Mutating a minibinder against a MADF domain-containing protein

The binder covers a mostly helical surface of a MADF domain-containing protein from Endopterygota, where hydrophobic side chains lie among lysines and an arginine. The binder has 88 residues and meets this surface with helices 1, 3 and 4. All structures here, and the verdicts on binding drawn from them, are computed rather than measured.

Target sequence: MKGLVNDVWKRIADTMGVPVHELKKKKESLMTSFRANLKKKLLSLKSGAGEEDAYQPIWIFYDVMEVFLRNVYESTSIMNSEENVSKTKQFFNYIYLKQTHHTI

Starting binder: MEEEEIAKIIEKILKPAASMLFPKKAKIIVKEIEKIFKKYLKKEDKTEESLVDALIDVLKFVKKVGGGSEDDIILFSFRIIFAVEQLQ

A model of the two together, with the target as the first chain:
Amino acid sequence: MKGLVNDVWKRIADTMGVPVHELKKKKESLMTSFRANLKKKLLSLKSGAGEEDAYQPIWIFYDVMEVFLRNVYESTSIMNSEENVSKTKQFFNYIYLKQTHHTI
Amino acid sequence: MEEEEIAKIIEKILKPAASMLFPKKAKIIVKEIEKIFKKYLKKEDKTEESLVDALIDVLKFVKKVGGGSEDDIILFSFRIIFAVEQLQ
Repeated sequence: MKGLVNDVWKRIADTMGVPVHELKKKKESLMTSFRANLKKKLLSLKSGAGEEDAYQPIWIFYDVMEVFLRNVYESTSIMNSEENVSKTKQFFNYIYLKQTHHTI
Repeated sequence: MEEEEIAKIIEKILKPAASMLFPKKAKIIVKEIEKIFKKYLKKEDKTEESLVDALIDVLKFVKKVGGGSEDDIILFSFRIIFAVEQLQ
């Protein structure tokens, strides 16, 4: 179970020709950038700005990551009854779920 | 069973990502993704390991033909990591 994820990290690293620790650093950097852009966009919508006037992230990876994270959230939220979700999943769900449930 | 449903979701997600990250090679990459996942879905024994093999084959193909920057290929690989974490 836990060994499978580590094996995939090693296989991706070998394929890319980059050490695992560098890939993990890059992943965290990308997640940090995504969270910052998503938060800024959601805060602009909360202030009553229309969709056209809301902050539009210009980071080239934002749209790809939003689509991926949204699809993962939709897949897990329908059947999510598990309490002991990993920190990675909790972190993922917290950011995406909380930031999509804003009220005006 | 569960792996099959996850594989269909992953294929649905990876194809748009390939198109966004590698627009000049999108048609070729999308066709290869479809081919690899069709081969996986035909298997009698759909294991987690064979799903991971399919994902790595996609990454190898993208790296070989994508023509994108290192950051584009790395971001595509992170979709694979996220998908594998869902298998857990």

Each mutant is made from the best design so far and compared with it. Mutations are always in the binder, and target residues are marked as such.

1. Are I to R at position 80 and F to Y at position 82 together deleterious to binding? Both lie in helix 4, where I80 rests on target I12 and F82 on target K27 and M31. Prediction: yes, severely, and the pair is dropped. The mutant has no reliable docked arrangement. A charge beside hydrophobic I12 is a plausible cause, but the two mutations cannot be separated.

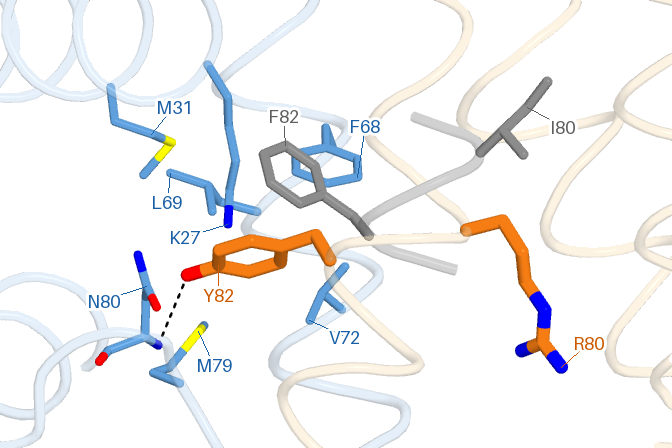
I to R at position 80 and F to Y at position 82, with old side chains gray, new ones orange and target residues, including K27, M31 and F68, blue. These views use one predicted model apiece and draw its polar contacts as dashes; the text follows the consensus of the predictions, so the two can differ.

2. If E to L at position 70 were the only difference, would binding remain the same? E70, in helix 4, only grazes target M16. Prediction: yes, about the same, so E70 stays. Leucine also just brushes M16, probably too lightly for its hydrophobicity to count.

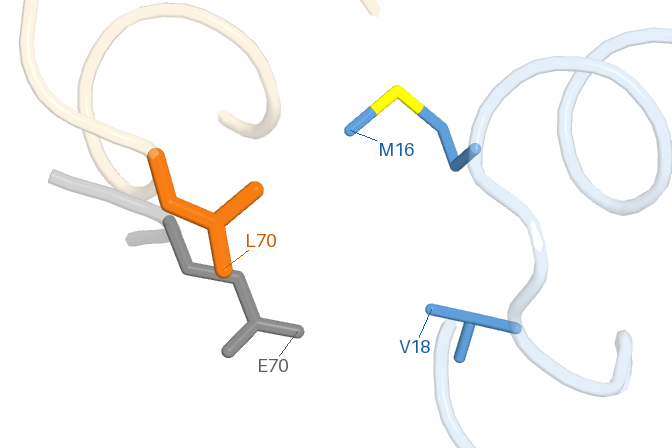
E to L at position 70, with target M16 and V18.

3. Does F to Q at position 82 strengthen or weaken binding? F82 lies against target K27 and M31. Prediction: it strengthens binding, and this mutant becomes the best design so far. Q82 sits against target F68 instead, while binder K12 gains a backbone hydrogen bond with target N71. A slimmer, flexible, polar side chain may let the helices settle more comfortably.

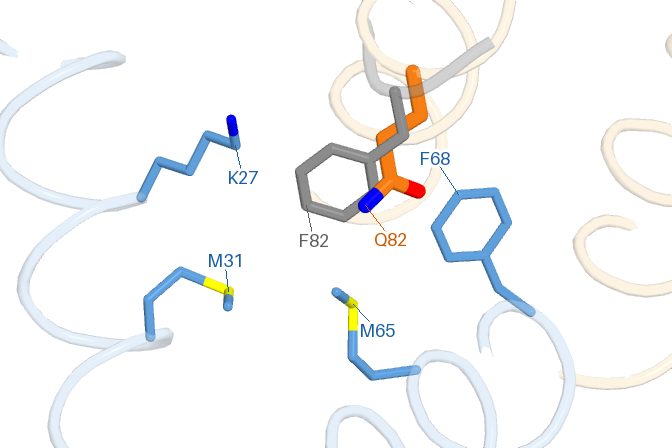
F to Q at position 82, with target K27, M31, M65 and F68.

4. Is L to K at position 87 a better, worse or equivalent choice? L87, at the end of helix 4, has no consistent contact with the target. Prediction: equivalent, and it is not kept. Lysine finds no steady partner either, which suggests this position lies outside the interface.

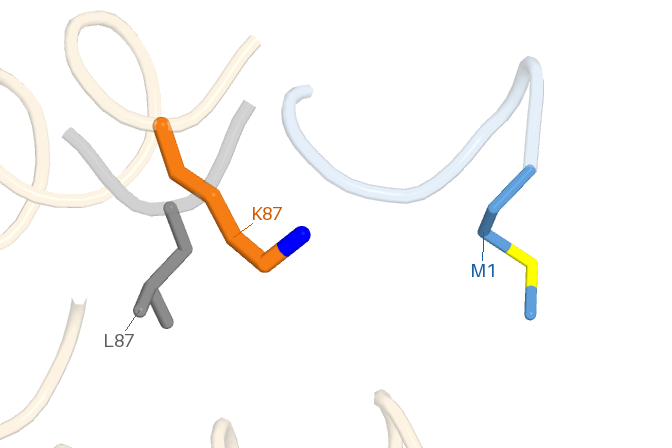
L to K at position 87, with target M1.

5. Suppose K to S at position 12 were present. Would the binder be poorer? K12, in helix 1, leans on target N71 and shares a backbone hydrogen bond with it. Prediction: no, about as good as before, and K12 remains. Serine loses the packing but keeps the bond, so the long side chain appears dispensable.

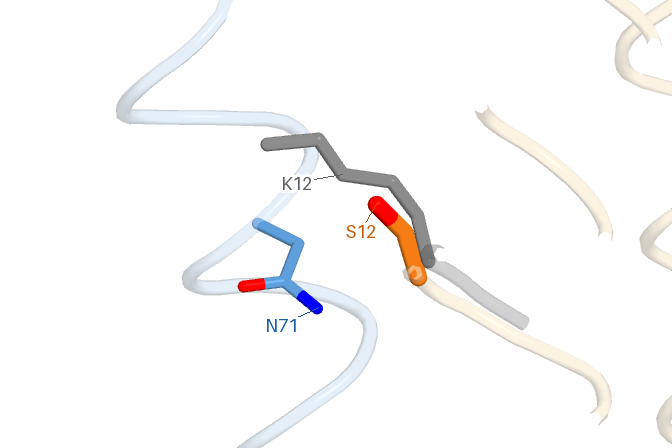
K to S at position 12, with target N71.

6. Would V to M at position 52 with L to M at position 87 strengthen the grip? V52, in helix 3, meets target L4, V8 and R11, while L87 has no lasting partner. Prediction: no, binding stays roughly where it was, and neither is adopted. M52 reaches the same residues and M87 remains free, so the longer side chain at 52 seems to add nothing.

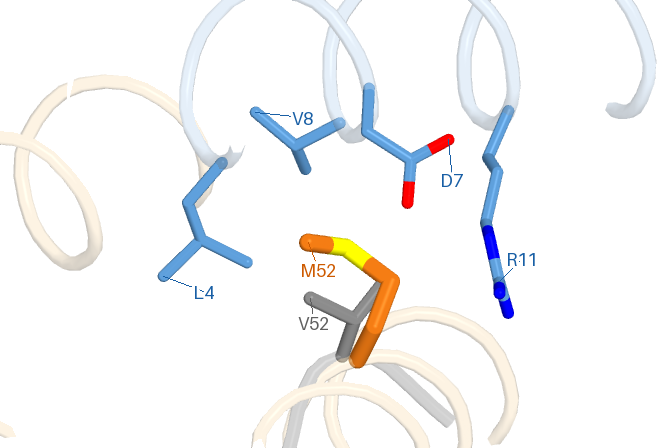
V to M at position 52, with target L4, D7, V8 and R11.

7. Are E to I at position 48 and V to I at position 84 deleterious? E48, in helix 3, touches target L4, and V84, in helix 4, covers target L4, V5 and V8. Prediction: no, the pair is neutral and is set aside. I48 still meets L4, while I84 holds L4 and V8 but loses V5. Extra hydrophobic bulk apparently finds no new space to fill.

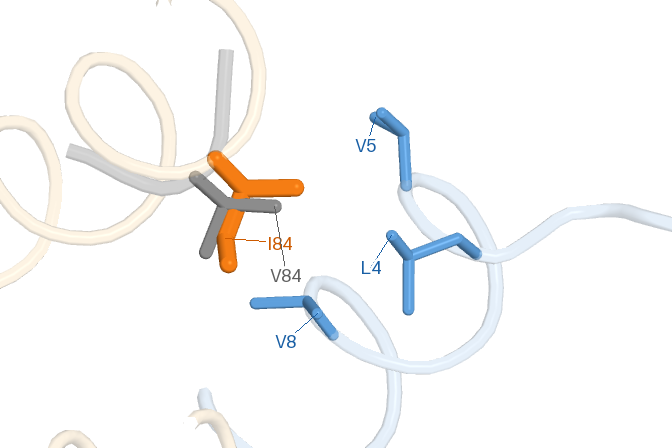
V to I at position 84, with target L4, V5 and V8.

8. If L to W at position 21 and D to W at position 53 were the only differences, would binding remain the same? L21, in helix 1, rests on target V64, and D53, in helix 3, forms a salt bridge with target R11. Prediction: no, it would decrease, so both are discarded. W21 adds target F61, and W53 lies against R11 without pairing with its charge. The lost salt bridge or crowding by either ring could be responsible.

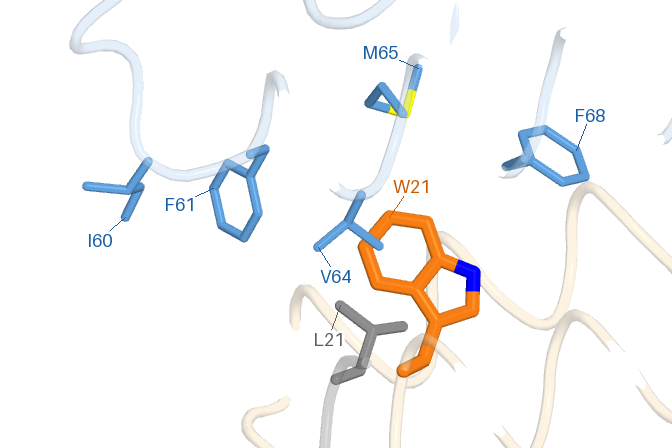
L to W at position 21, with target F61, V64, M65 and F68.

9. Does Q to F at position 88 strengthen or weaken binding? Q88, the binder's final residue, lies against target M1. Prediction: neither, binding stays about the same, and Q88 is retained. The ring moves to target L4, and binder V84 loses target V5. This looks like an even trade at the rim.

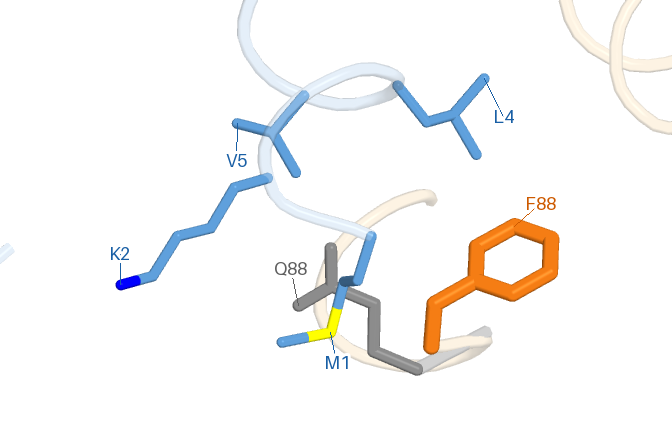
Q to F at position 88, with target M1, L4 and V5.

10. Does L to Q at position 59 give a better, worse or equivalent binder? L59, in helix 3, spans target I12, T15 and M16. Prediction: equivalent, so it is not carried forward. Glutamine exchanges that packing for a hydrogen bond to T15, whose hydroxyl may make a polar neighbor acceptable.

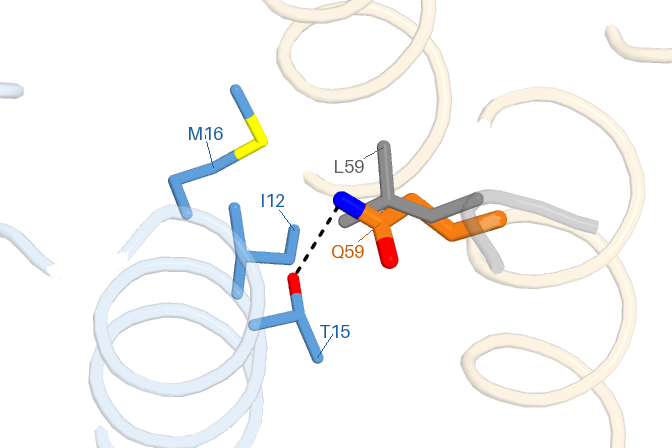
L to Q at position 59, with target I12, T15 and M16.

11. Suppose M to L at position 20 and L to D at position 59 were present. Would the binder be poorer? M20, in helix 1, touches target D63, V64 and V67, and L59 covers target I12, T15 and M16. Prediction: no, about as good, and neither is kept. L20 trades D63 for target F68, while D59 only skims I12 and T15. Packing at 59 seems optional, though new contacts of binder A17 and L21 with F68 could compensate.

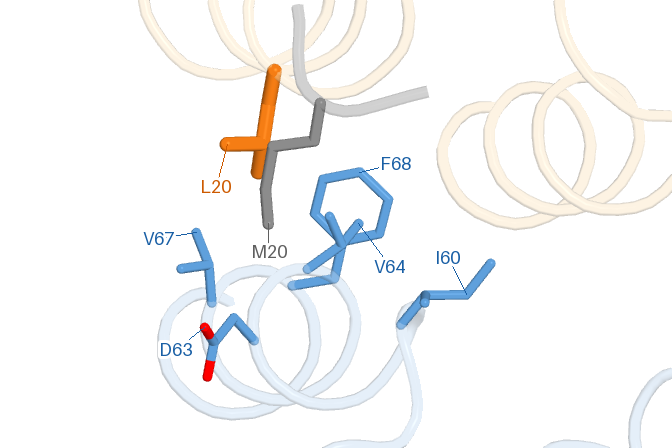
M to L at position 20, with target D63, V64, V67 and F68.

12. Would V to A at position 52 with I to V at position 81 strengthen the grip? V52 meets target L4, V8 and R11, and I81, in helix 4, meets target V8, W9 and I12. Prediction: yes, it strengthens binding, and both join the best design so far. A52 keeps only R11 and V81 only W9, while binder F78 regains target L23. Less bulk around target V8 may let the helices seat better, though neither mutation can be credited alone.

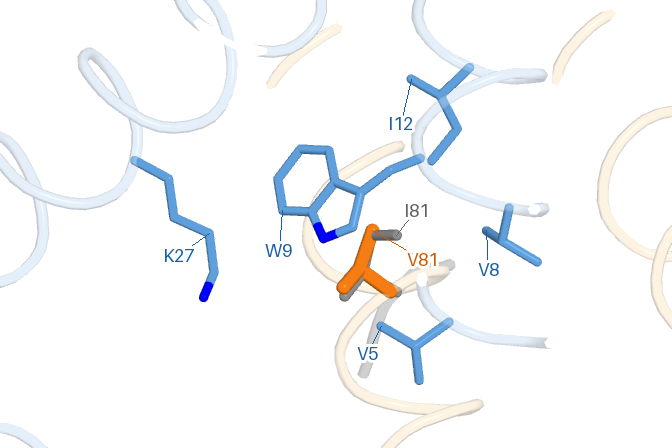
I to V at position 81, with target V5, V8, W9, I12 and K27.

13. Is R to M at position 79 deleterious? R79, in helix 4, lies on target V64 and M65. Prediction: no, it is advantageous and is carried forward. M79 keeps these partners and adds target F68, while binder Q82 gains a hydrogen bond to target K27. Methionine offers a long reach without a charge, which probably suits this hydrophobic patch.

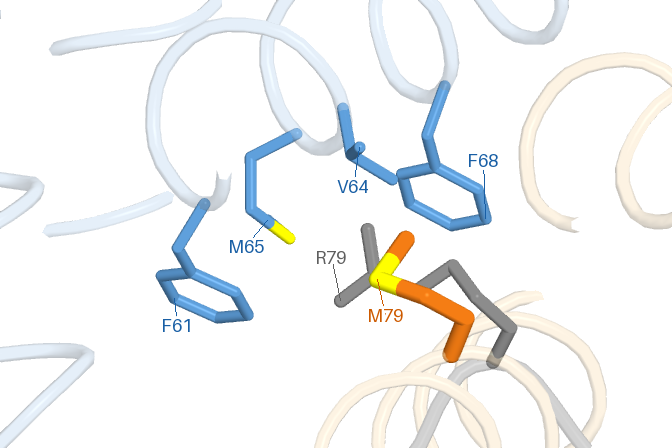
R to M at position 79, with target F61, V64, M65 and F68.

14. If D to A at position 72 were the only difference, would binding remain the same? D72, early in helix 4, makes no steady contact with the target. Prediction: no, it would fall sharply, so D72 stays. A72 touches target F61, while binder I13, L59 and M79 lose target F68, M16 and V64, respectively. These shifts do not clearly explain so large a drop. Aspartate often stabilizes the start of a helix and may do so here.

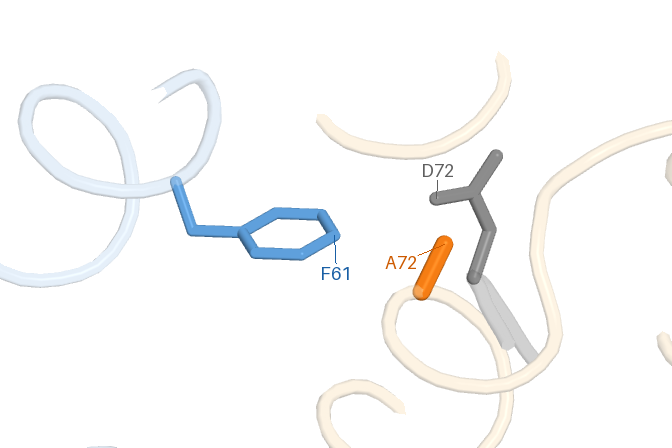
D to A at position 72, with target F61.

15. Do L to M at position 59 and I to E at position 80 strengthen or weaken binding? L59 covers target I12, T15 and M16, while I80 now only brushes target V8 and I12. Prediction: they weaken it greatly and are dropped. M59 retains just M16, and E80 grazes I12. Position 59 has tolerated larger changes in chemistry, so suspicion falls on the charge at 80, as in mutant 1, though neither mutant isolates it.

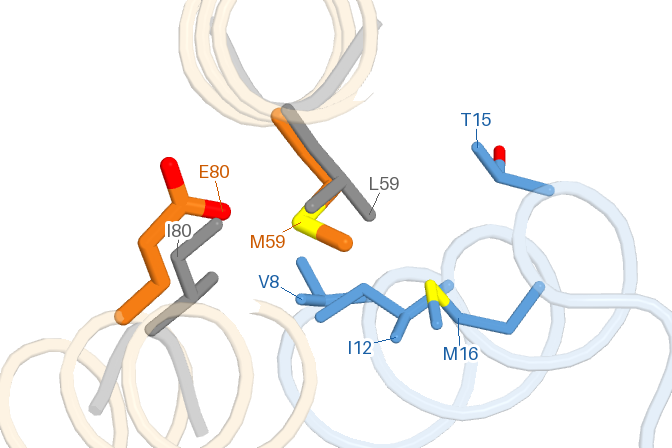
L to M at position 59 and I to E at position 80, with target V8, I12, T15 and M16.

16. Do L to F at position 59 and S to G at position 77 give a better, worse or equivalent binder? L59 spans target I12, T15 and M16, and S77, in helix 4, touches target I12. Prediction: equivalent, and the pair is not taken up. F59 keeps leucine's partners, while G77 hardly reaches I12. New contacts of binder E70 and I74 with target M16 may offset that loss.

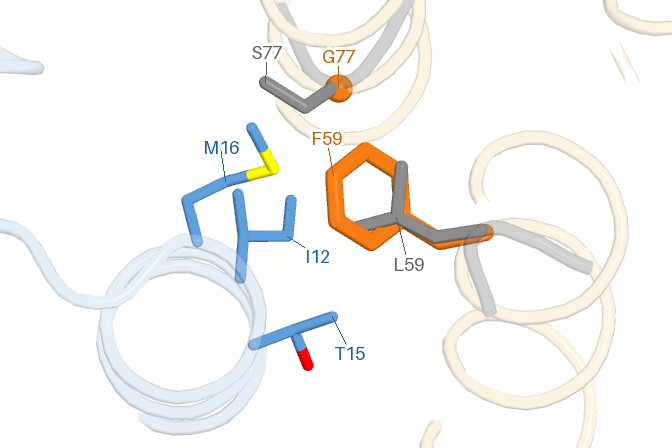
L to F at position 59 and S to G at position 77, with target I12, T15 and M16.

17. Suppose I to V at position 74 were present. Would the binder be poorer? I74, in helix 4, lightly touches target M16, L23 and K26. Prediction: no, about as good as before, and I74 remains. Valine settles against K26, so the missing methyl group seems to matter little.

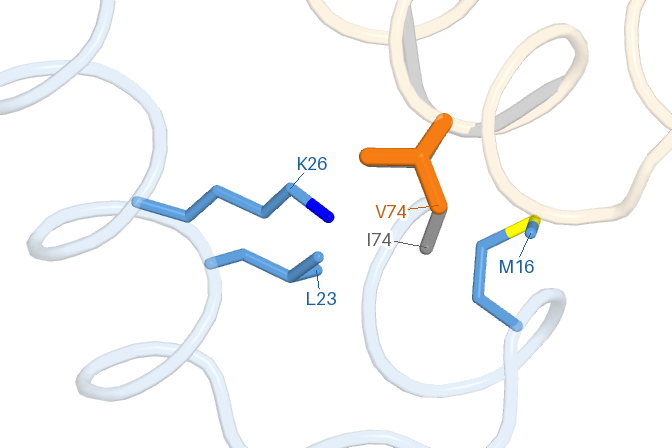
I to V at position 74, with target M16, L23 and K26.

18. Would I to V at position 74 with A to G at position 83 strengthen the grip? I74 skims target M16, L23 and K26, and A83, also in helix 4, grazes target F68. Prediction: no, the grip weakens greatly, and both are discarded. V74 again meets K26, and G83 stays at the edge of F68. Since V74 alone is neutral, the evidence points to G83. The contacts offer no explanation, but glycine may destabilize the helix.

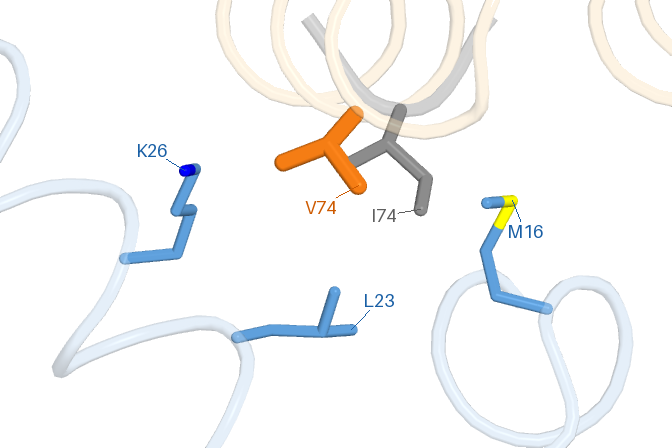
I to V at position 74, with target M16, L23 and K26.

The best design overall is mutant 13, predicted to bind far better than the starting binder. It carries V to A at position 52, R to M at position 79, I to V at position 81 and F to Q at position 82.

Final binder: MEEEEIAKIIEKILKPAASMLFPKKAKIIVKEIEKIFKKYLKKEDKTEESLADALIDVLKFVKKVGGGSEDDIILFSFMIVQAVEQLQ

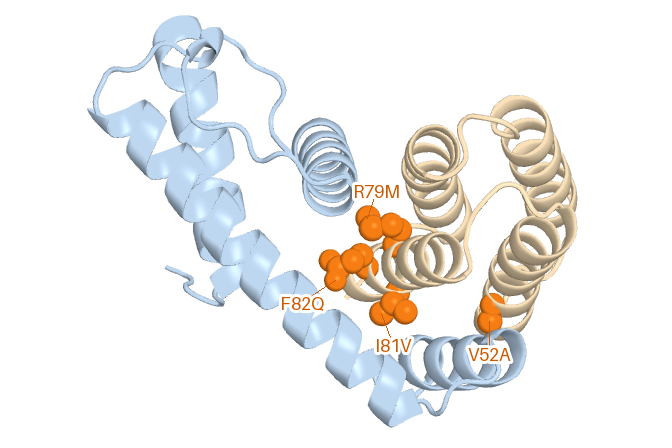
The final complex, with the target pale blue, the binder pale orange and side chains that differ from the start as orange spheres.

The predictions favor an interface carried by binder helix 4. Its aromatic F78, never mutated here, sits among target W9, L23, K26, K27 and L30. Position 79 prefers an uncharged, flexible side chain against target V64, M65 and F68. Glutamine suits position 82, where it packs against target M65 and F68 and hydrogen-bonds to target K27. Smaller hydrophobic residues at 52 and 81 are favored as a pair.

Around this center, binder I13, M20 and L21 cover the target patch from D63 to F68, and binder I56 rests on target R11 and I12. The acidic binder residues D53, D71 and E85 form modelled salt bridges with target R11, K26 and K27, respectively. Binder positions 12, 59, 70, 74, 87 and 88 tolerate change with no predicted gain.

The predictions argue against alanine in place of D72, glycine at 83, tryptophans at both 21 and 53 and, less certainly, a charge of either sign at 80.